Student: What surface does this nanobody cover on its target, a glyoxalase/fosfomycin resistance/dioxygenase domain-containing protein?

Target: MALRLIPYIVLDGTASEAISFYEGALGAEVLFKQTFGEMPENPEFPLPAEAKNRIGHATIRVGETEMMFSDIFPGQPHQPGDQVTICISTDDKEQSHKIFNALQEGGQVIMPLQETFFSPAYGNVKDKFGITFQIYTNNHCME

Starting nanobody: QVQLQESGGGLVQPGGSLRLSCAASGTDIFFSIMGWYRQAPGKERELVASIFPLGYAIYAESVEGRFTISRDNVKNTLYLQMNSLKPEDTAMYYCRDYFGDSWGQGTQVTVSS

Folding the sequences together gives this model.
Amino acid sequence: MALRLIPYIVLDGTASEAISFYEGALGAEVLFKQTFGEMPENPEFPLPAEAKNRIGHATIRVGETEMMFSDIFPGQPHQPGDQVTICISTDDKEQSHKIFNALQEGGQVIMPLQETFFSPAYGNVKDKFGITFQIYTNNHCME
Amino acid sequence: QVQLQESGGGLVQPGGSLRLSCAASGTDIFFSIMGWYRQAPGKERELVASIFPLGYAIYAESVEGRFTISRDNVKNTLYLQMNSLKPEDTAMYYCRDYFGDSWGQGTQVTVSS
Repeated sequence: MALRLIPYIVLDGTASEAISFYEGALGAEVLFKQTFGEMPENPEFPLPAEAKNRIGHATIRVGETEMMFSDIFPGQPHQPGDQVTICISTDDKEQSHKIFNALQEGGQVIMPLQETFFSPAYGNVKDKFGITFQIYTNNHCME
Repeated sequence: QVQLQESGGGLVQPGGSLRLSCAASGTDIFFSIMGWYRQAPGKERELVASIFPLGYAIYAESVEGRFTISRDNVKNTLYLQMNSLKPEDTAMYYCRDYFGDSWGQGTQVTVSS
């Protein structure tokens, strides 16, 4: 198998909601999704109720790439960070506007989607799950 | 596509130990939920242990404290360390890849005096 780089997003109980959000916002396709509660239980050590609907693992496809998700098990530490962003590259600035508008709902616009010297439409947004996206429209006409 | 090959089974006395291996190809087991199941004659296949991508493991009550599930991502191999074996652990043991929805062929474990 060839070397691949896949974003693995770790959330604190919101992964199922995030996956649904990306199905709408990014046109994502769920390839696999399983919660902790969908696994066979040990009756002597029952799964805490708050863990049952948390995502044990999920994989979605966005265009030609994949993203993976898990929720931490309840009580584990979780520290959101800002160092890593995900760049969404499109060939169509109308698609870039639609994606940007969807991602900003409940989020924080860091840079409004706008024409730059390197892109017909470029912007930067942190969505409501704390994931930062760069939206980049390819500059085929400016070559 | 996904292929799972179990090994390490055999005949052992009560109180003994065995380590089962499951060599995987066509999938990356680190990014899947992996499990060990067992089936004794005349019984349904039952979960023994599972491990999630972030390392959380679950165990059947009957084996907790005696069995340990683990994996080696370099070798793409799942393990089951079985200690303090009992006659009721006698069964065919199967490896499962939940993401690929795949099973191995099984390896027999027989615990008898």

Tutor: It covers strands bearing Tyr8, Phe32, His57 and Met68, and loops bearing Phe36, Met39 and Phe73, a largely aromatic and nonpolar surface. Numbering is sequential along each chain, not by an antibody scheme. All structures and binding outcomes here are computed, not measured.

Student: What does the binder mutation Phe31→Asn do? This CDR1 residue lies against target Tyr8 and Met68, and its backbone hydrogen-bonds to His57.

Tutor: The mutant is a poorer predicted binder, with no reliable placement. A small amide probably covers those greasy neighbors badly.

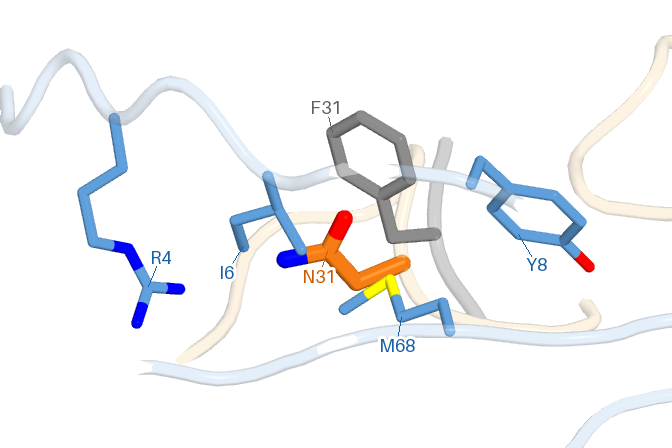
Phe31→Asn near target Tyr8 and Met68, with the old side chain gray, the new orange and target residues blue. Here and below, any dashes link polar atoms that lie close in one sampled model; only those that persist from model to model count as bonds in the text.

Student: And Phe31→Trp + Leu54→Phe + Ile58→Leu? In CDR2, Leu54 touches target Tyr8, Val10 and Ser70, while Ile58 meets Met39.

Tutor: The calculation strongly disfavors it and leaves the binding geometry uncertain. The larger rings may crowd the strands, but no single mutation can be blamed.

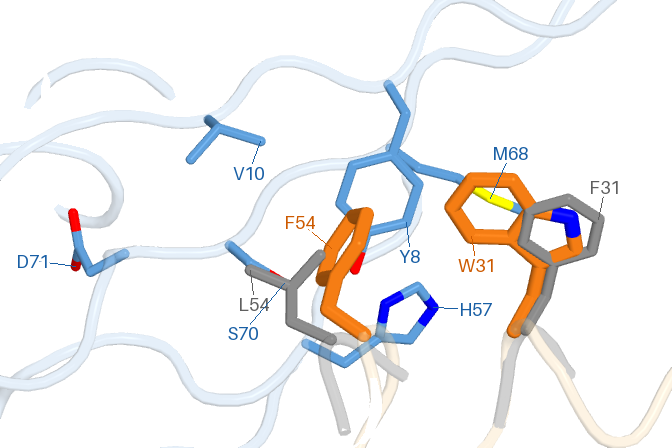
Phe31→Trp and Leu54→Phe, overlaid on the earlier pose, near target Tyr8, Val10 and Met68.

Student: What about Ile33→Leu in CDR1, where isoleucine contacts target Phe32, Gln34 and His57?

Tutor: That is predicted to destabilize the complex, and no convincing arrangement emerges. These residues are isomers, so branching close to the backbone may be what matters.

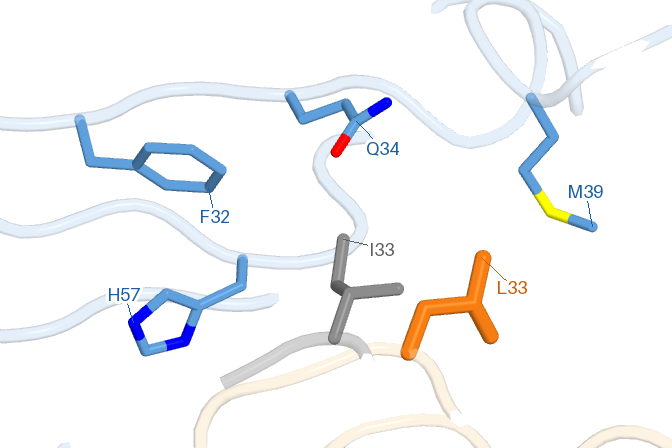
Ile33→Leu near target Phe32, Gln34 and His57.

Student: How does Phe52→Leu + Tyr59→Val fare? Both are in CDR2: Phe52 rests on target Phe36, Met39 and Gly56, and Tyr59's backbone hydrogen-bonds to Asn42.

Tutor: It is disfavored by the calculation, and its position is unclear. Valine retains the backbone groups, so I suspect the loss of the ring at 52, though the pair cannot prove it.

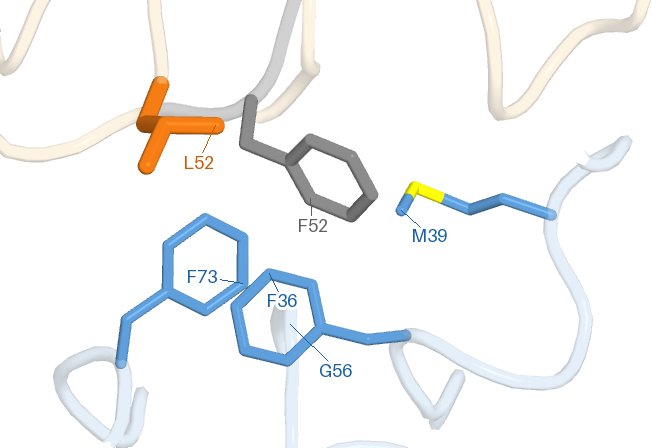
Phe52→Leu near target Phe36, Met39 and Gly56.

Student: Suppose we take Ile33→Leu + Phe52→Leu + Tyr98→Glu, which also replaces a CDR3 ring touching target Phe32 and Met39.

Tutor: We get a poorer predicted binder that cannot be placed dependably. Leu33 is already unfavorable alone, and glutamate may add the cost of putting charge against nonpolar residues.

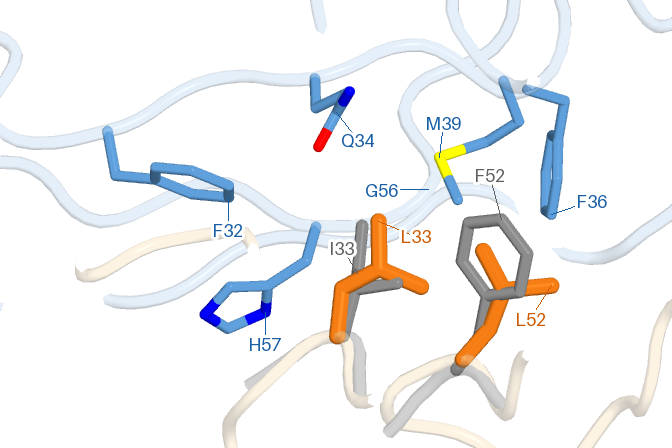
Ile33→Leu and Phe52→Leu, overlaid on the earlier pose, near target Phe32, Phe36 and Met39.

Student: What happens with Pro53→Thr? This CDR2 proline sits against target Tyr8 and His57.

Tutor: It is predicted to destabilize the complex, leaving the docking in doubt. Proline plausibly both restrains the loop and fits against those rings.

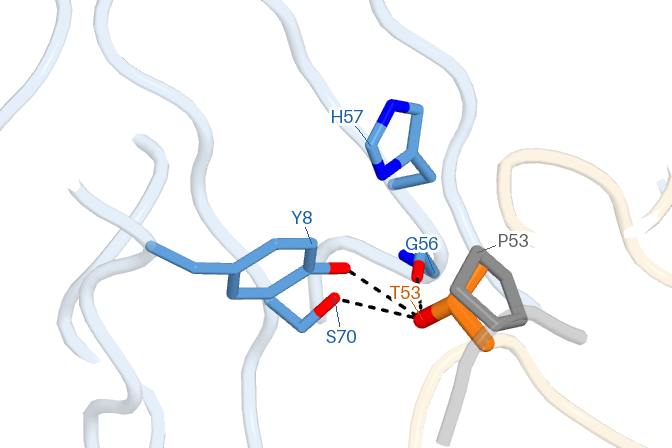
Pro53→Thr near target Tyr8 and His57.

Student: And Phe31→Leu + Ser50→Ala + Tyr98→Leu? Phe31 covers target Tyr8 and Met68, Ser50 in CDR2 only grazes Met39, and Tyr98 meets Phe32 and Met39.

Tutor: This is a better predicted binder, and it replaces the start as the best design so far. Leu31 preserves the packing and the backbone bond to His57, Ala50 still just brushes Met39, and Leu98 keeps Met39 but loses Phe32. The contacts do not explain the gain or show which mutation supplies it.

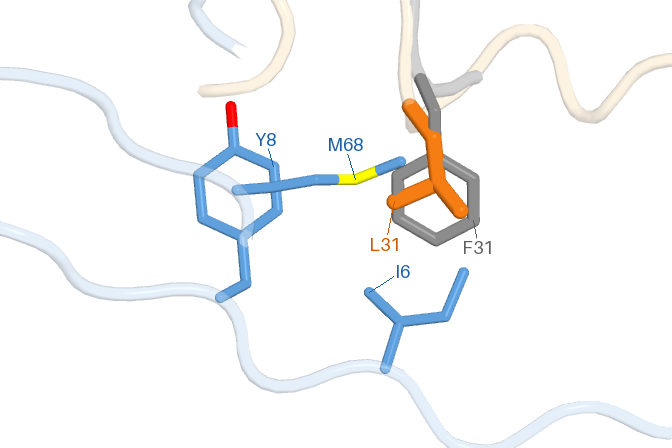
Phe31→Leu near target Ile6, Tyr8 and Met68.

Student: From there, what of Phe52→Ile + Tyr59→Leu + Phe99→Arg? Besides changing the residues at target Phe36 and Asn42, it replaces a CDR3 ring lying on Phe32 and Thr59.

Tutor: The calculation heavily disfavors it and yields no trustworthy geometry. Losing Phe52 is again a suspect, so arginine cannot be judged separately.

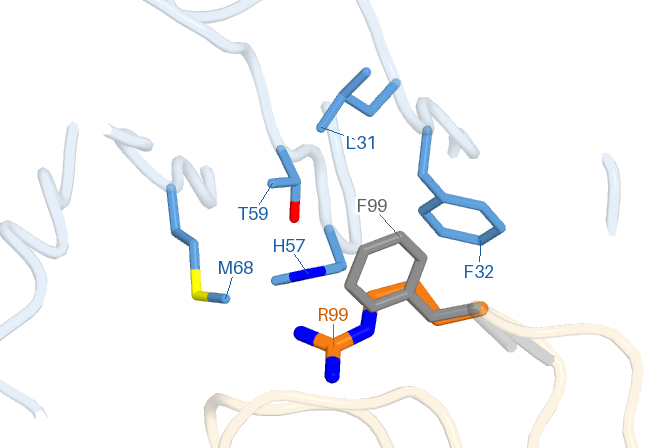
Phe99→Arg, overlaid on the earlier pose, near target Phe32, His57 and Thr59.

Student: How about Tyr56→Leu + Tyr59→Ser? Tyr56 in CDR2 contacts target Phe36 and Phe73, and Tyr59 makes that backbone bond to Asn42.

Tutor: It is a poorer predicted binder. Leu56 and Ser59 retain those contacts, although the binder's framework Glu64 loses target Phe45. The smaller side chains may cover less surface, but the cause is unclear.

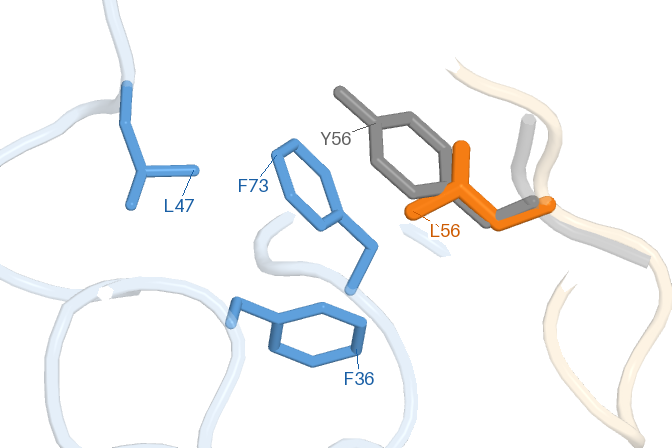
Tyr56→Leu near target Phe36 and Phe73.

Student: Consider Leu31→Phe + Leu54→Phe + Leu98→Phe. Leu31 touches target Tyr8 and Met68, Leu54 now meets Val10, Ser70 and Ile72, and Leu98 lies on Met39.

Tutor: This is predicted to destabilize the complex greatly, and the placement is unreliable. Both mutants carrying Phe54 fare very badly, suggesting limited room there, though neither isolates it.

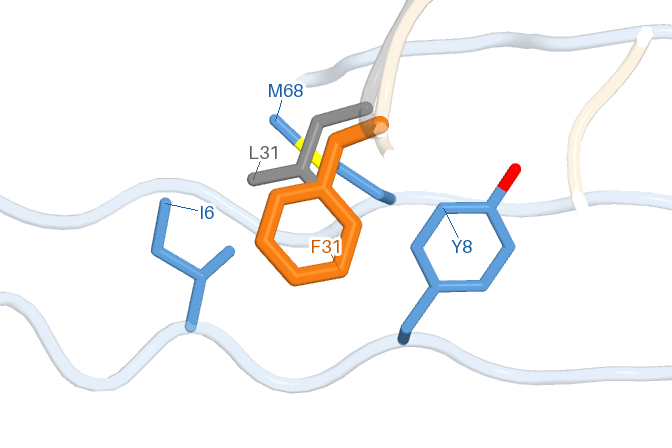
Leu31→Phe, overlaid on the earlier pose, near target Ile6, Tyr8 and Met68.

Student: What does Phe52→Thr do by itself, at the contact with target Phe36, Met39 and Gly56?

Tutor: It makes a much poorer predicted binder, with no settled orientation. This time the loss belongs to position 52. Glycine has no side chain, so a broad ring probably fills space over Gly56 that threonine leaves empty.

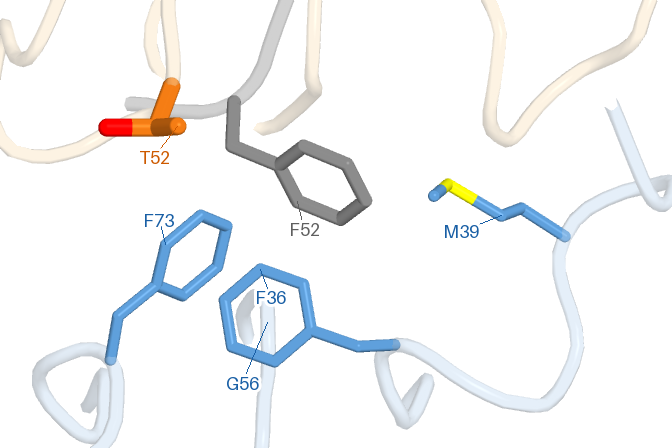
Phe52→Thr near target Phe36, Met39 and Gly56.

Student: And Leu31→Phe + Pro53→His + Tyr56→Phe? Leu31 and Pro53 share target Tyr8, while Tyr56 meets Phe36 and Phe73.

Tutor: It is strongly disfavored by the calculation, which cannot position it with confidence. Given the threonine result, replacing proline is a likely cause, but the other mutations may contribute.

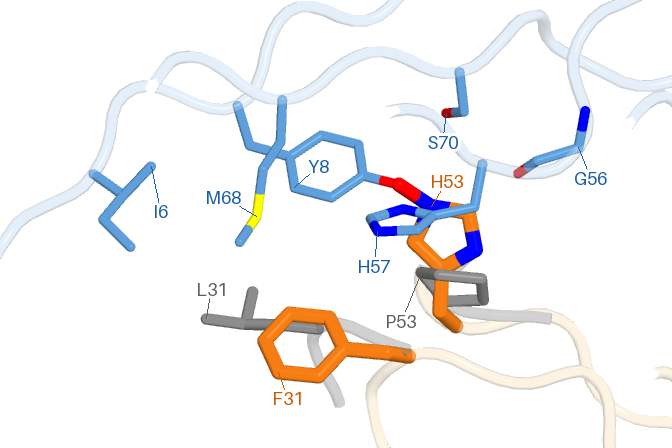
Pro53→His and Leu31→Phe near target Tyr8, His57 and Met68.

Student: What about Phe99→Lys alone, replacing the ring on target Phe32 and Thr59?

Tutor: Lysine is predicted to stabilize the complex, giving a new best design so far. It lies along Phe32 and His57 and hydrogen-bonds to His57 and Thr59. Its carbon chain apparently preserves the packing while its amino group reaches polar partners that phenylalanine cannot hydrogen-bond with.

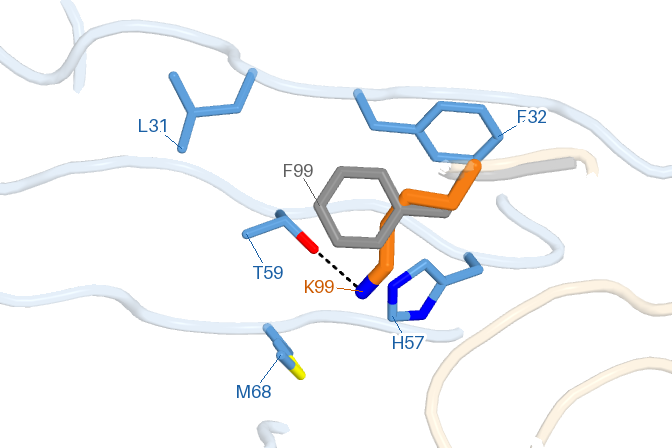
Phe99→Lys near target Phe32, His57 and Thr59.

Student: With that carried forward, how does Pro53→Tyr fare against target Tyr8 and His57?

Tutor: The result is a far poorer predicted binder whose docking is unresolved. Threonine, histidine and tyrosine mutants all lose, consistent with a need for proline's compact, rigid shape.

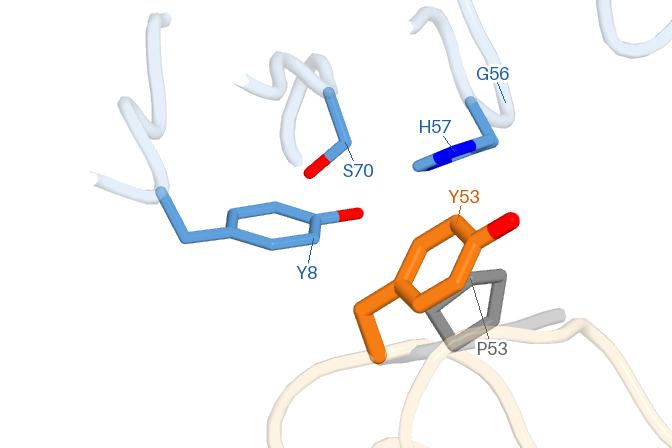
Pro53→Tyr near target Tyr8 and His57.

Student: And Tyr56→Gln + Leu98→Phe? Tyr56 rests on target Phe36 and Phe73, and Leu98 on Met39.

Tutor: The calculation favors it over the best design so far, and both mutations stay. Gln56 keeps both aromatic neighbors and adds a hydrogen bond to the backbone of target Asp71, while Phe98 reaches Pro40 as well as Met39.

Nearby contacts shift too. Binder Leu47 trades Pro40 for Asn42 and Phe45, and binder Ile58 gains Phe45, while binder Tyr59 loses its bond to Asn42 and binder Glu61 leaves Pro43. Either mutation could account for the gain.

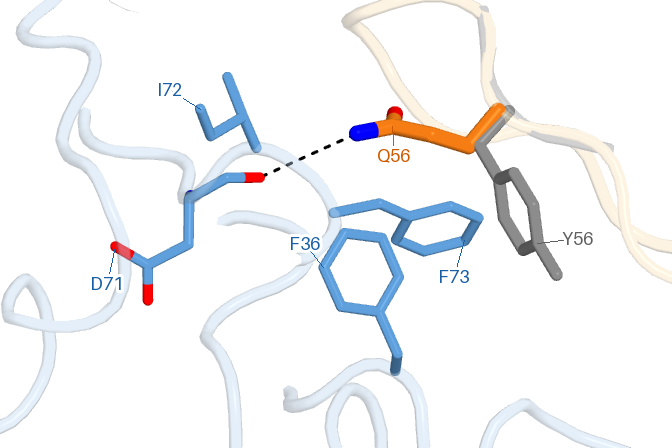
Tyr56→Gln near target Phe36, Asp71 and Phe73.

Student: Which design is best overall?

Tutor: That one, which differs from the start by Phe31→Leu + Ser50→Ala + Tyr56→Gln + Tyr98→Phe + Phe99→Lys. It is a far better predicted binder, although confidence in its modelled interface is only moderate.

Final nanobody: QVQLQESGGGLVQPGGSLRLSCAASGTDIFLSIMGWYRQAPGKERELVAAIFPLGQAIYAESVEGRFTISRDNVKNTLYLQMNSLKPEDTAMYYCRDFKGDSWGQGTQVTVSS

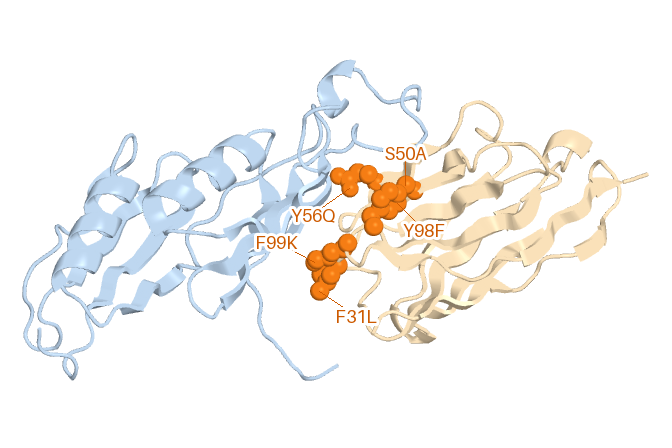
The whole final complex, with the target pale blue, the binder pale orange and side chains that differ from the start as orange spheres.

Student: So what does this target want from a binder?

Tutor: The predictions favor a closely fitted nonpolar core: binder Phe52 over target Phe36, Met39 and Gly56, binder Pro53 against Tyr8 and His57, and binder Ile33 against Phe32, Gln34 and His57. Position 31 suits a hydrophobic residue such as leucine.

They also favor side chains that both pack and hydrogen-bond, most clearly Lys99, reaching target His57 and Thr59. Gln56 does likewise, and Phe98 covers target Met39 and Pro40, but those two are supported only as a pair. In the final model, binder Arg96 also forms a salt bridge with target Glu41, and binder Tyr37 bonds to the backbone of Pro40, though neither is tested by mutation.

The predictions argue against shrinking Phe52, replacing Pro53, leucine at 33, asparagine at 31 and, less certainly, a ring in place of Leu54.